Interviewer: The binder covers a surface of helices, loops and a few strand residues on ribosomal-protein-alanine acetyltransferase from Bdellovibrionales.

The target sequence is: MKSIDLPIVKKTARLILRPLEATDYENWVQAYSSMRPPQNEWDETNWAESELTPKKFKELLKSEKDQRHRDHFYSFGVFLKDDGTLIGQVSLMDISRAVFQNAYVGYRIFNNYWGYGFAQEATRGCIDIAFKKLKLHRVEAGIAPTNKRSIKVAKALKMRKEGLSKRRLLVHKKWQDMEIWALTKEEL

The starting design, a 94-residue minibinder, is: MSDAGREEIAEAREIAAQIYEDVSAAIEAWPVRSSPQRDLQAQNTSFKNSHYERFLLLANAVEGSGDDRALPLLRAYFPEYKQVMADILETLAR

Predicted complex (target, then binder):
């Protein structure tokens, strides 16, 4: 059995990173329905009850499993060790192999849990998964210049700013500039 | 670089561009009726764009080298490009 068919679990000092499972439904509903109001334009708002149904959760799990099987996208819930609360998500996205061995890393901690260094801790764990379990060579983060909280995390992880892609992505009806931040395996 | 090598790169570029356009059209035509489907549409858009950009980077580097010995790098990646695009289309068909 190939290692990519088994759940990847990474433990950090305070966190467990692992895929969402069927038994996480209530945790997932709680997390997406109890955030404080968005604190900035890059923060998320609470989801509607119609988006937080068991059917929608089952569809999400199926999609995430398919993406892992195809080696496209790996999503991990960020869980507190102390009580199992879901406090965020880290992801390895847009996997490319052959001569690239690259992924984009995404990270989000729900705003109730900001200010404790969880984003930095979770993302370090996710990068370790990328290099050690997935055998990738390089991870990237694309970050809007105005997203100061995400830039702070990239800096704390000692990622290098490699450039600025002007008007790279359409977000909320606006073509956004994206800073390119990166880290390679040799740098750890 | 040989004429055959240049022609191989040119053919790959043409195929890659056509696949990119076809997948782009399929994503744009995909009916989005929920937030999870909107997220998947965004993921597929990013994934498609990332791989086309990598294809262009590699094709440009191999062509710019002027050295037929670099062609295996493109040959090693191009099947992955095609497979990723096919996988996106399969996901949209579900």
């Amino acid at each position: 059995m190939k290692s990519i068919d088994l759940p990847i679990v990474k433990k950090t000092a305070r966190l467990i990173l692992r895929p969402l499972e069927a038994t996480d439904y209530e945790n997932w509903v709680q997390a997406y329905s109890s955030m404080r109001p968005p604190q900035n334009e890059w923060d998320e708002t609470n989801w509607a009850e119609s988006e937080l149904t068991p059917k929608k959760f089952k569809e999400l799990l199926k999609s995430e499993k398919d993406q892992r099987h195809r080696d496209h996208f790996y999503s991990f819930g960020v869980f507190l060790k102390d009580d199992g609360t879901l406090i965020g998500q880290v992801s390895l996205m847009d996997i490319s192999r052959a001569v690239f061995q690259n992924a984009y890393v995404g990270y989000r901690i729900f705003n109730n849990y900001w200010g404790y260094g969880f984003a930095q801790e979770a993302t370090r764990g996710c990068i370790d998964i990328a290099f050690k379990k997935l055998k990738l060579h390089r991870v990237e983060a694309g970050i809007a210049p105005t997203n100061k909280r995400s830039i702070k995390v990239a800096k704390a992880l000692k990622m290098r700013k490699e450039g600025l892609s002007k008007r790279r992505l359409l977000v909320h009806k606006k073509w956004q500039d994206m800073e390119i931040w990166a880290l390679t395996k040799e740098e750890l | 670089m040989s004429d055959a090598g240049r022609e191989e790169i040119a053919e790959a570029r043409e195929i890659a561009a056509q696949i990119y356009e076809d997948v782009s059209a399929a994503i744009e035509a995909w009916p989005v009726r929920s937030s999870p489907q909107r997220d998947l549409q965004a993921q597929n858009t990013s994934f498609k764009n990332s791989h086309y950009e990598r294809f262009l980077l590699l094709a440009n580097a191999v062509e710019g080298s002027g050295d037929d010995r670099a062609l295996p790098l493109l040959r090693a990646y191009f099947p992955e490009y095609k497979q990723v695009m096919a996988d996106i289309l399969e996901t949209l068909a579900r």

How do they meet?

Designer: The binder's second and third helices lie across the target's D94 to F100 loop and reach its E51, D66, R70, H72 and R168. Every structure and binding change here is a computational prediction, not an observation. Each candidate carries one binder substitution and is compared with the incumbent, the best design so far.

Interviewer: Does R54D sacrifice binding strength?

Designer: No, predicted strength is preserved. On helix 2, arginine hydrogen-bonds to target S96 and rests against S96, F100 and N102. Aspartate keeps the bond and the F100 contact, which may suffice, although contacts also shift elsewhere. The start remains the incumbent.

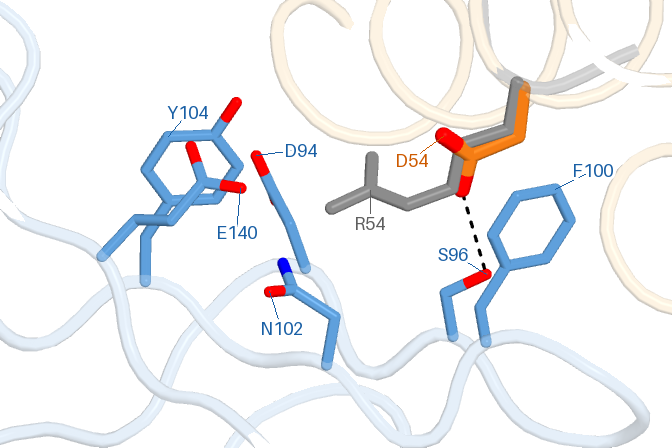
R54D near target S96, F100 and N102, with the old side chain gray, the new one orange and target residues blue. Each close-up shows one of several predicted models, with close polar atoms joined by dashes; a bond that most other predictions lack is treated as absent in the text.

Interviewer: Is it true that E53F would leave binding unaffected?

Designer: No, predicted binding drops sharply. This helix 2 glutamate forms a salt bridge with target R168, and with phenylalanine the binder cannot be placed reliably. An uncharged ring cannot replace that pairing, which is a plausible cause.

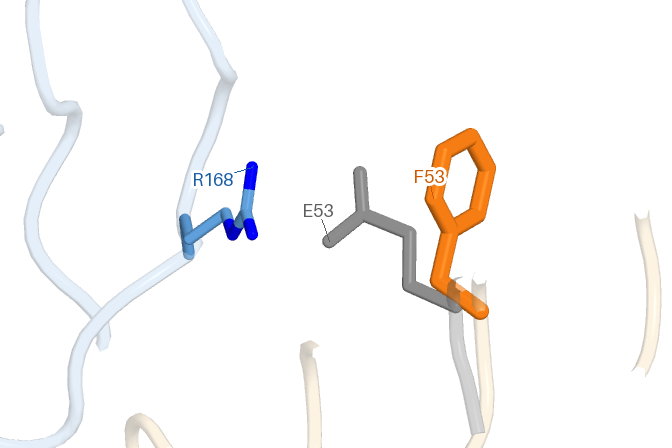
E53F beside target R168.

Interviewer: Would swapping the incumbent for A76Y improve our hit?

Designer: No, a large setback is predicted. The helix 3 alanine only grazes target A98, and the tyrosine candidate has no dependable bound arrangement. I infer that the ring is too bulky for the space.

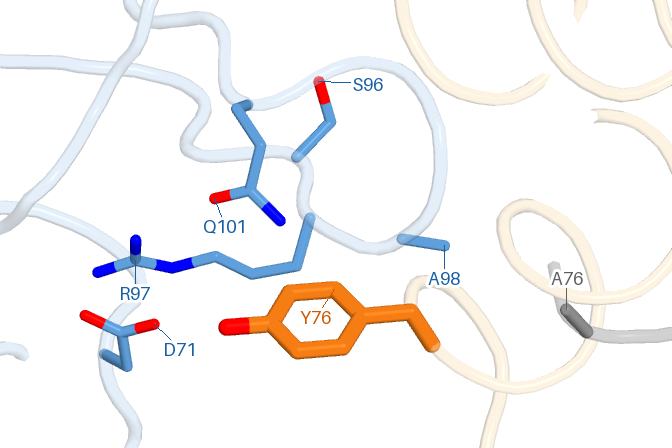
A76Y laid onto the earlier design's pose, near target S96, R97 and A98.

Interviewer: Is binding enhanced by F47L?

Designer: Yes, modelled binding is enhanced, and F47L is carried forward. Both side chains sit on helix 2 against target H72 and D94. Elsewhere, binder S35 gains a backbone hydrogen bond to target E51, and binder P36 meets target K56. Shedding the rigid ring may let the helix settle better, though the local contacts don't explain the gain.

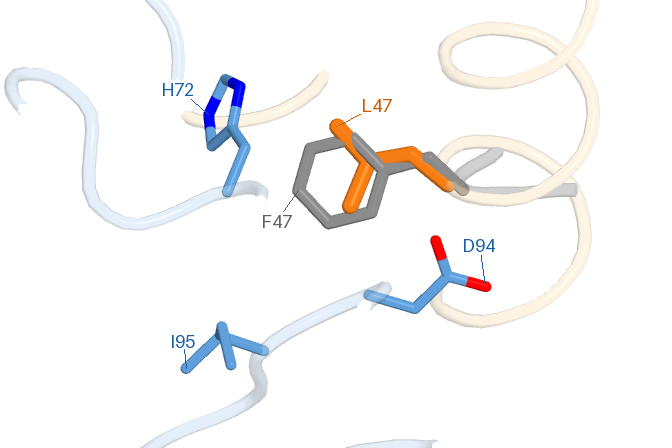
F47L with target H72, D94 and I95.

Interviewer: Does D87Y cost binding strength?

Designer: Yes, predicted strength falls. Aspartate on helix 3 makes a salt bridge with target R70 and a hydrogen bond to H72. Tyrosine still touches both and hydrogen-bonds to target D66, but that apparently fails to repay the lost polar interactions.

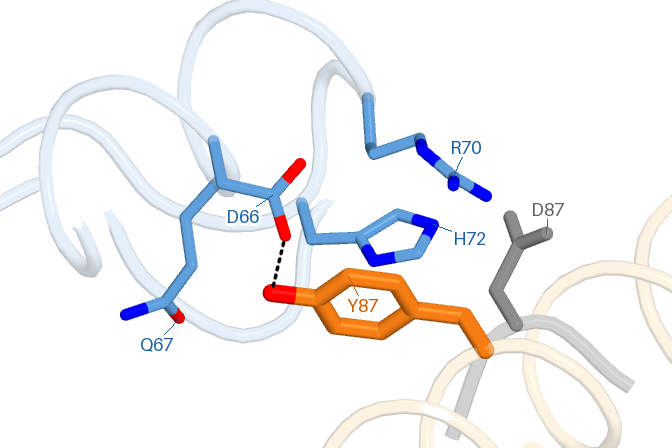
D87Y among target D66, R70 and H72.

Interviewer: Would T91D leave binding unaffected?

Designer: Yes, essentially unaffected in the prediction. Threonine, late in helix 3, only brushes target D66, Q67 and R70. Aspartate adds a hydrogen bond to Q67 and a salt bridge with R70, perhaps offset by the cost of drawing a charge out of water. Threonine stays.

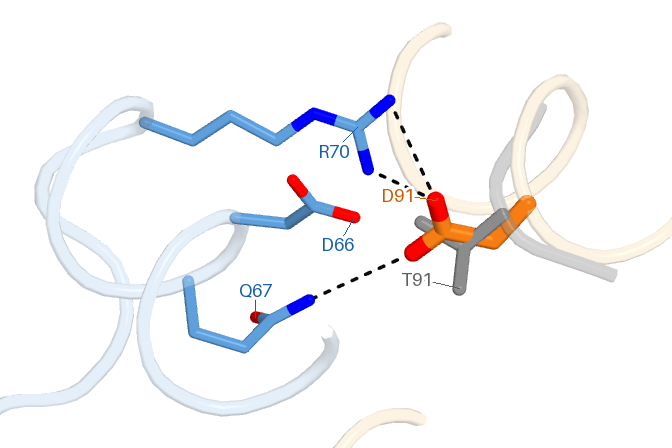
T91D facing target D66, Q67 and R70.

Interviewer: Would replacing the incumbent with P36V be an improvement?

Designer: Yes, a predicted improvement, so P36V joins F47L. Proline, early in helix 2, lies against target K56 and E59. Valine keeps E59 and reaches target W47 and L60. Its branched hydrocarbon side chain probably benefits from covering those hydrophobic residues.

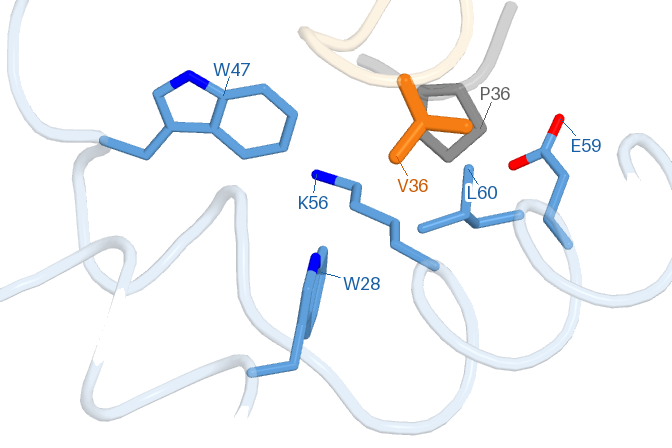
P36V with target W28, W47, K56, E59 and L60.

Interviewer: Does E90Q enhance binding?

Designer: No, computed binding is essentially unaltered, and glutamate stays. Its salt bridge from helix 3 to target R70 becomes a hydrogen bond, and binder D87 also loses its bridge to R70. A neutral polar partner seems adequate here.

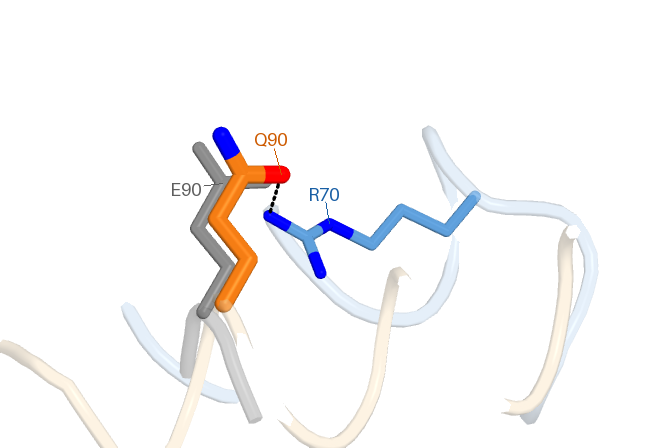
E90Q beside target R70.

Interviewer: Does S35R sacrifice binding strength?

Designer: No, predicted strength improves, making this the incumbent. Arginine keeps serine's packing against target W47 and E51 and the backbone hydrogen bond to E51. It adds a salt bridge with target E44, as does binder R38, while binder V36 reaches target W28. A larger side chain may seat the start of helix 2 better, but which contact matters is unclear.

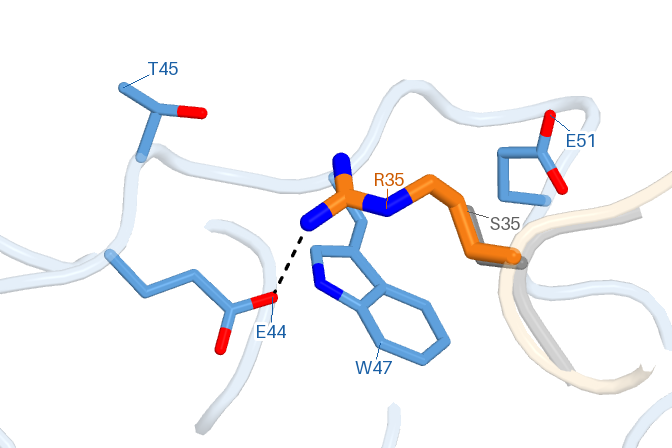
S35R near target E44, W47 and E51.

Interviewer: Is it true that R38E would leave binding as it is?

Designer: Yes, it is expected to be much the same, so arginine stays. This helix 2 position loses its salt bridge with target E44, and glutamate finds no lasting partner. That even charge reversal is tolerated suggests the bridge contributes little.

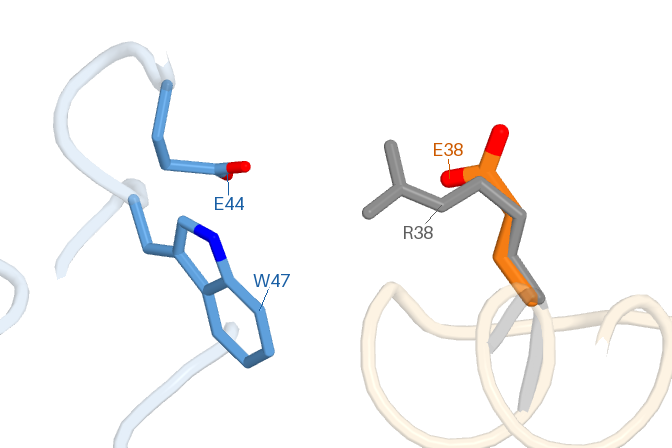
R38E with target E44 and W47.

Interviewer: Would trading the incumbent for A76V improve our hit?

Designer: No, the prediction is a lateral change, and alanine stays. Valine makes fuller contact with target A98, while binder L73 loses touch with target V99. The site seems to have room for a small branched group, though not for tyrosine.

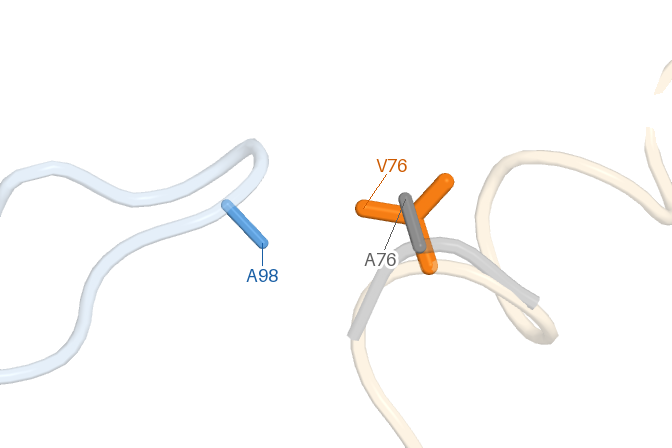
A76V beside target A98.

Interviewer: Is binding enhanced by R38V?

Designer: No, modelled binding is essentially unaltered, and the incumbent stands. The bridge to target E44 disappears again, and valine makes no persistent contact. Positive, negative and hydrophobic side chains all fare alike here.

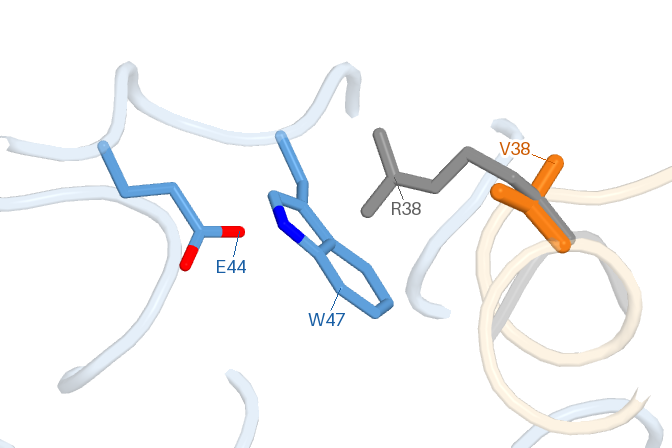
R38V with target E44 and W47.

Interviewer: Does L47K give up binding strength?

Designer: No, predicted strength holds, though leucine is kept. Lysine retains the contact with target H72 and the backbone hydrogen bond to D94, trading packing against D94 for hydrogen bonds to target Q67 and H72. Other contacts come and go. Both residues are flexible and non-aromatic, which may be what suits this site.

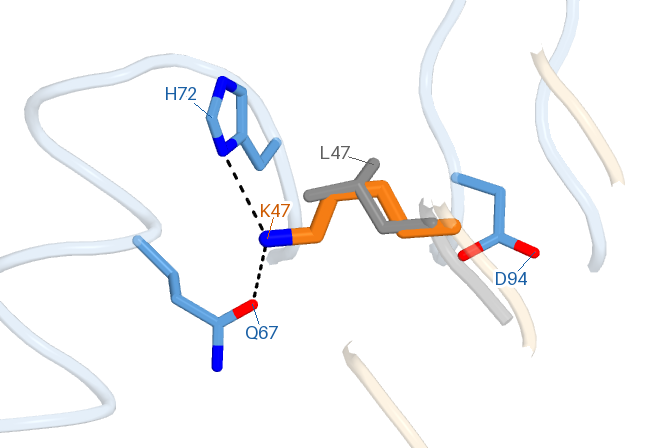
L47K among target Q67, H72 and D94.

Interviewer: Would binding be unaffected by T91W?

Designer: Yes, essentially so in the prediction, and threonine remains. In the current incumbent it hydrogen-bonds to target R70, whereas tryptophan leans on target S63 and hydrogen-bonds there. Binder D87 swaps its backbone bond to R70 for a salt bridge. These exchanges appear to balance.

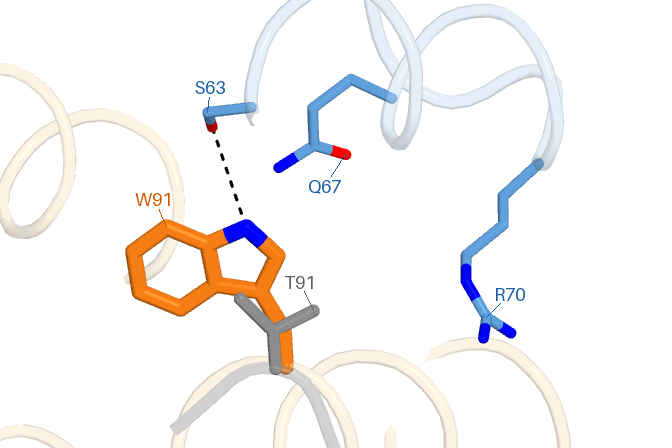
T91W near target S63, Q67 and R70.

Interviewer: Would H51Y improve on the incumbent?

Designer: No, it is a predicted setback. Like histidine on helix 2, tyrosine hydrogen-bonds to the backbone of target I95 and touches S96, and it adds packing against I95. However, binder L58, L73 and Y77 lose contact with target F100, V99 and A98, respectively. The larger ring may push the binder off that hydrophobic stretch.

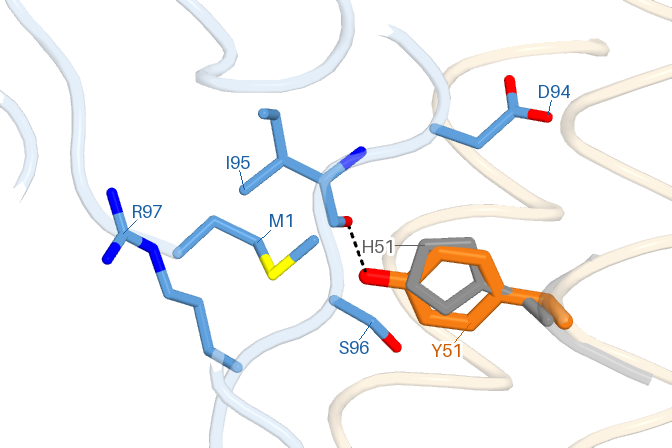
H51Y alongside target D94, I95, S96 and R97.

Interviewer: Is binding enhanced by Q37N?

Designer: No, computed binding is about the same, so glutamine stays. Both amides hydrogen-bond from helix 2 to target E59, so the shorter reach seems sufficient.

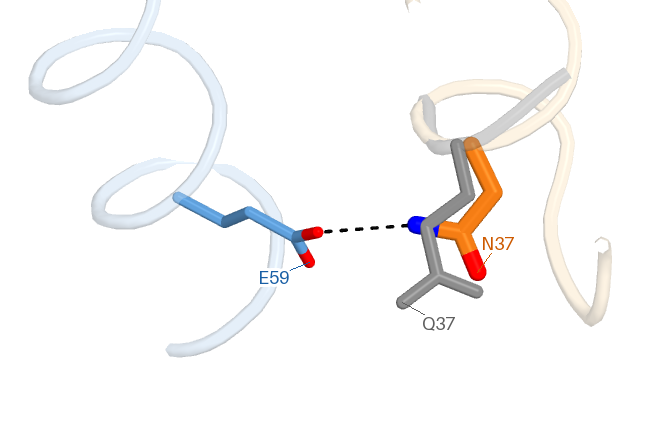
Q37N beside target E59.

Interviewer: Does R35N sacrifice binding strength?

Designer: No, predicted strength is preserved, and the incumbent keeps arginine. Asparagine loses the bridge to target E44 but retains the packing against target W47 and E51 and the backbone bond. The bridge is therefore unlikely to be the whole reason arginine beats serine.

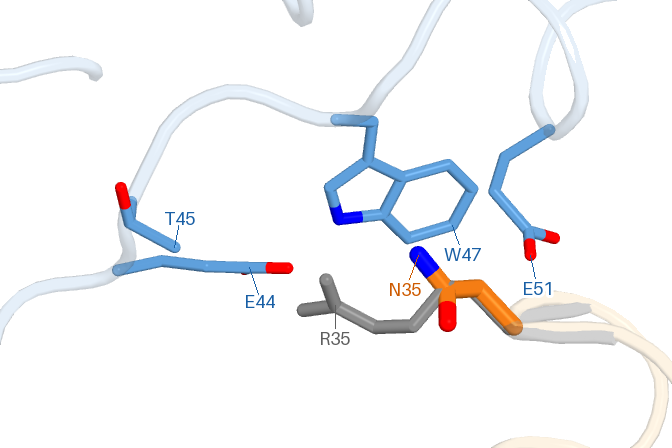
R35N near target E44, W47 and E51.

Interviewer: Which design is best overall?

Designer: The one carrying F47L, P36V and S35R, which is predicted to bind far better than the start.

Its sequence is: MSDAGREEIAEAREIAAQIYEDVSAAIEAWPVRSRVQRDLQAQNTSLKNSHYERFLLLANAVEGSGDDRALPLLRAYFPEYKQVMADILETLAR

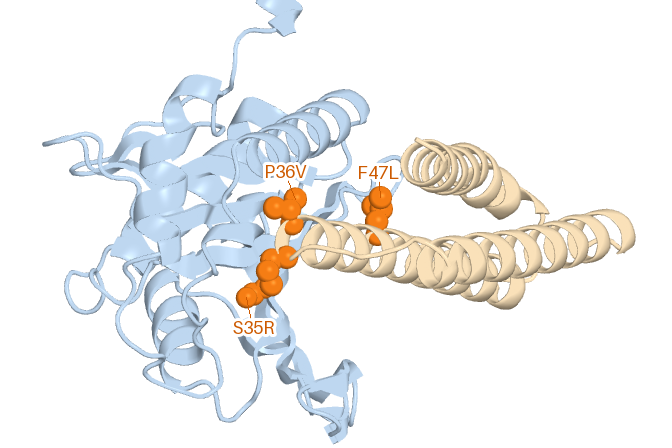
The whole final complex, with the target pale blue, the binder pale orange and the substituted side chains R35, V36 and L47 as orange spheres.

Interviewer: What does this target want from a binder?

Designer: The predictions favor a small hydrophobic residue at binder position 36, against target W28, W47 and L60, with arginine or asparagine at 35 over target W47 and E51. At binder 47, beside target H72 and D94, they favor leucine or lysine over phenylalanine.

They also favor keeping binder E53 opposite target R168, binder D87 at target R70 and H72, and binder H51 at the backbone of target I95. Binder L58, L73 and Y77 cover the target's hydrophobic A98 to F100 stretch, though no candidate tests them directly.

Binder positions 37, 38, 54, 90 and 91 tolerate the substitutions tried, so an extra salt bridge is no guarantee of a gain. Position 76 is best kept small. What the predictions disfavor is aromatic bulk at particular sites: phenylalanine at 47 or 53, and tyrosine at 51, 76 or 87.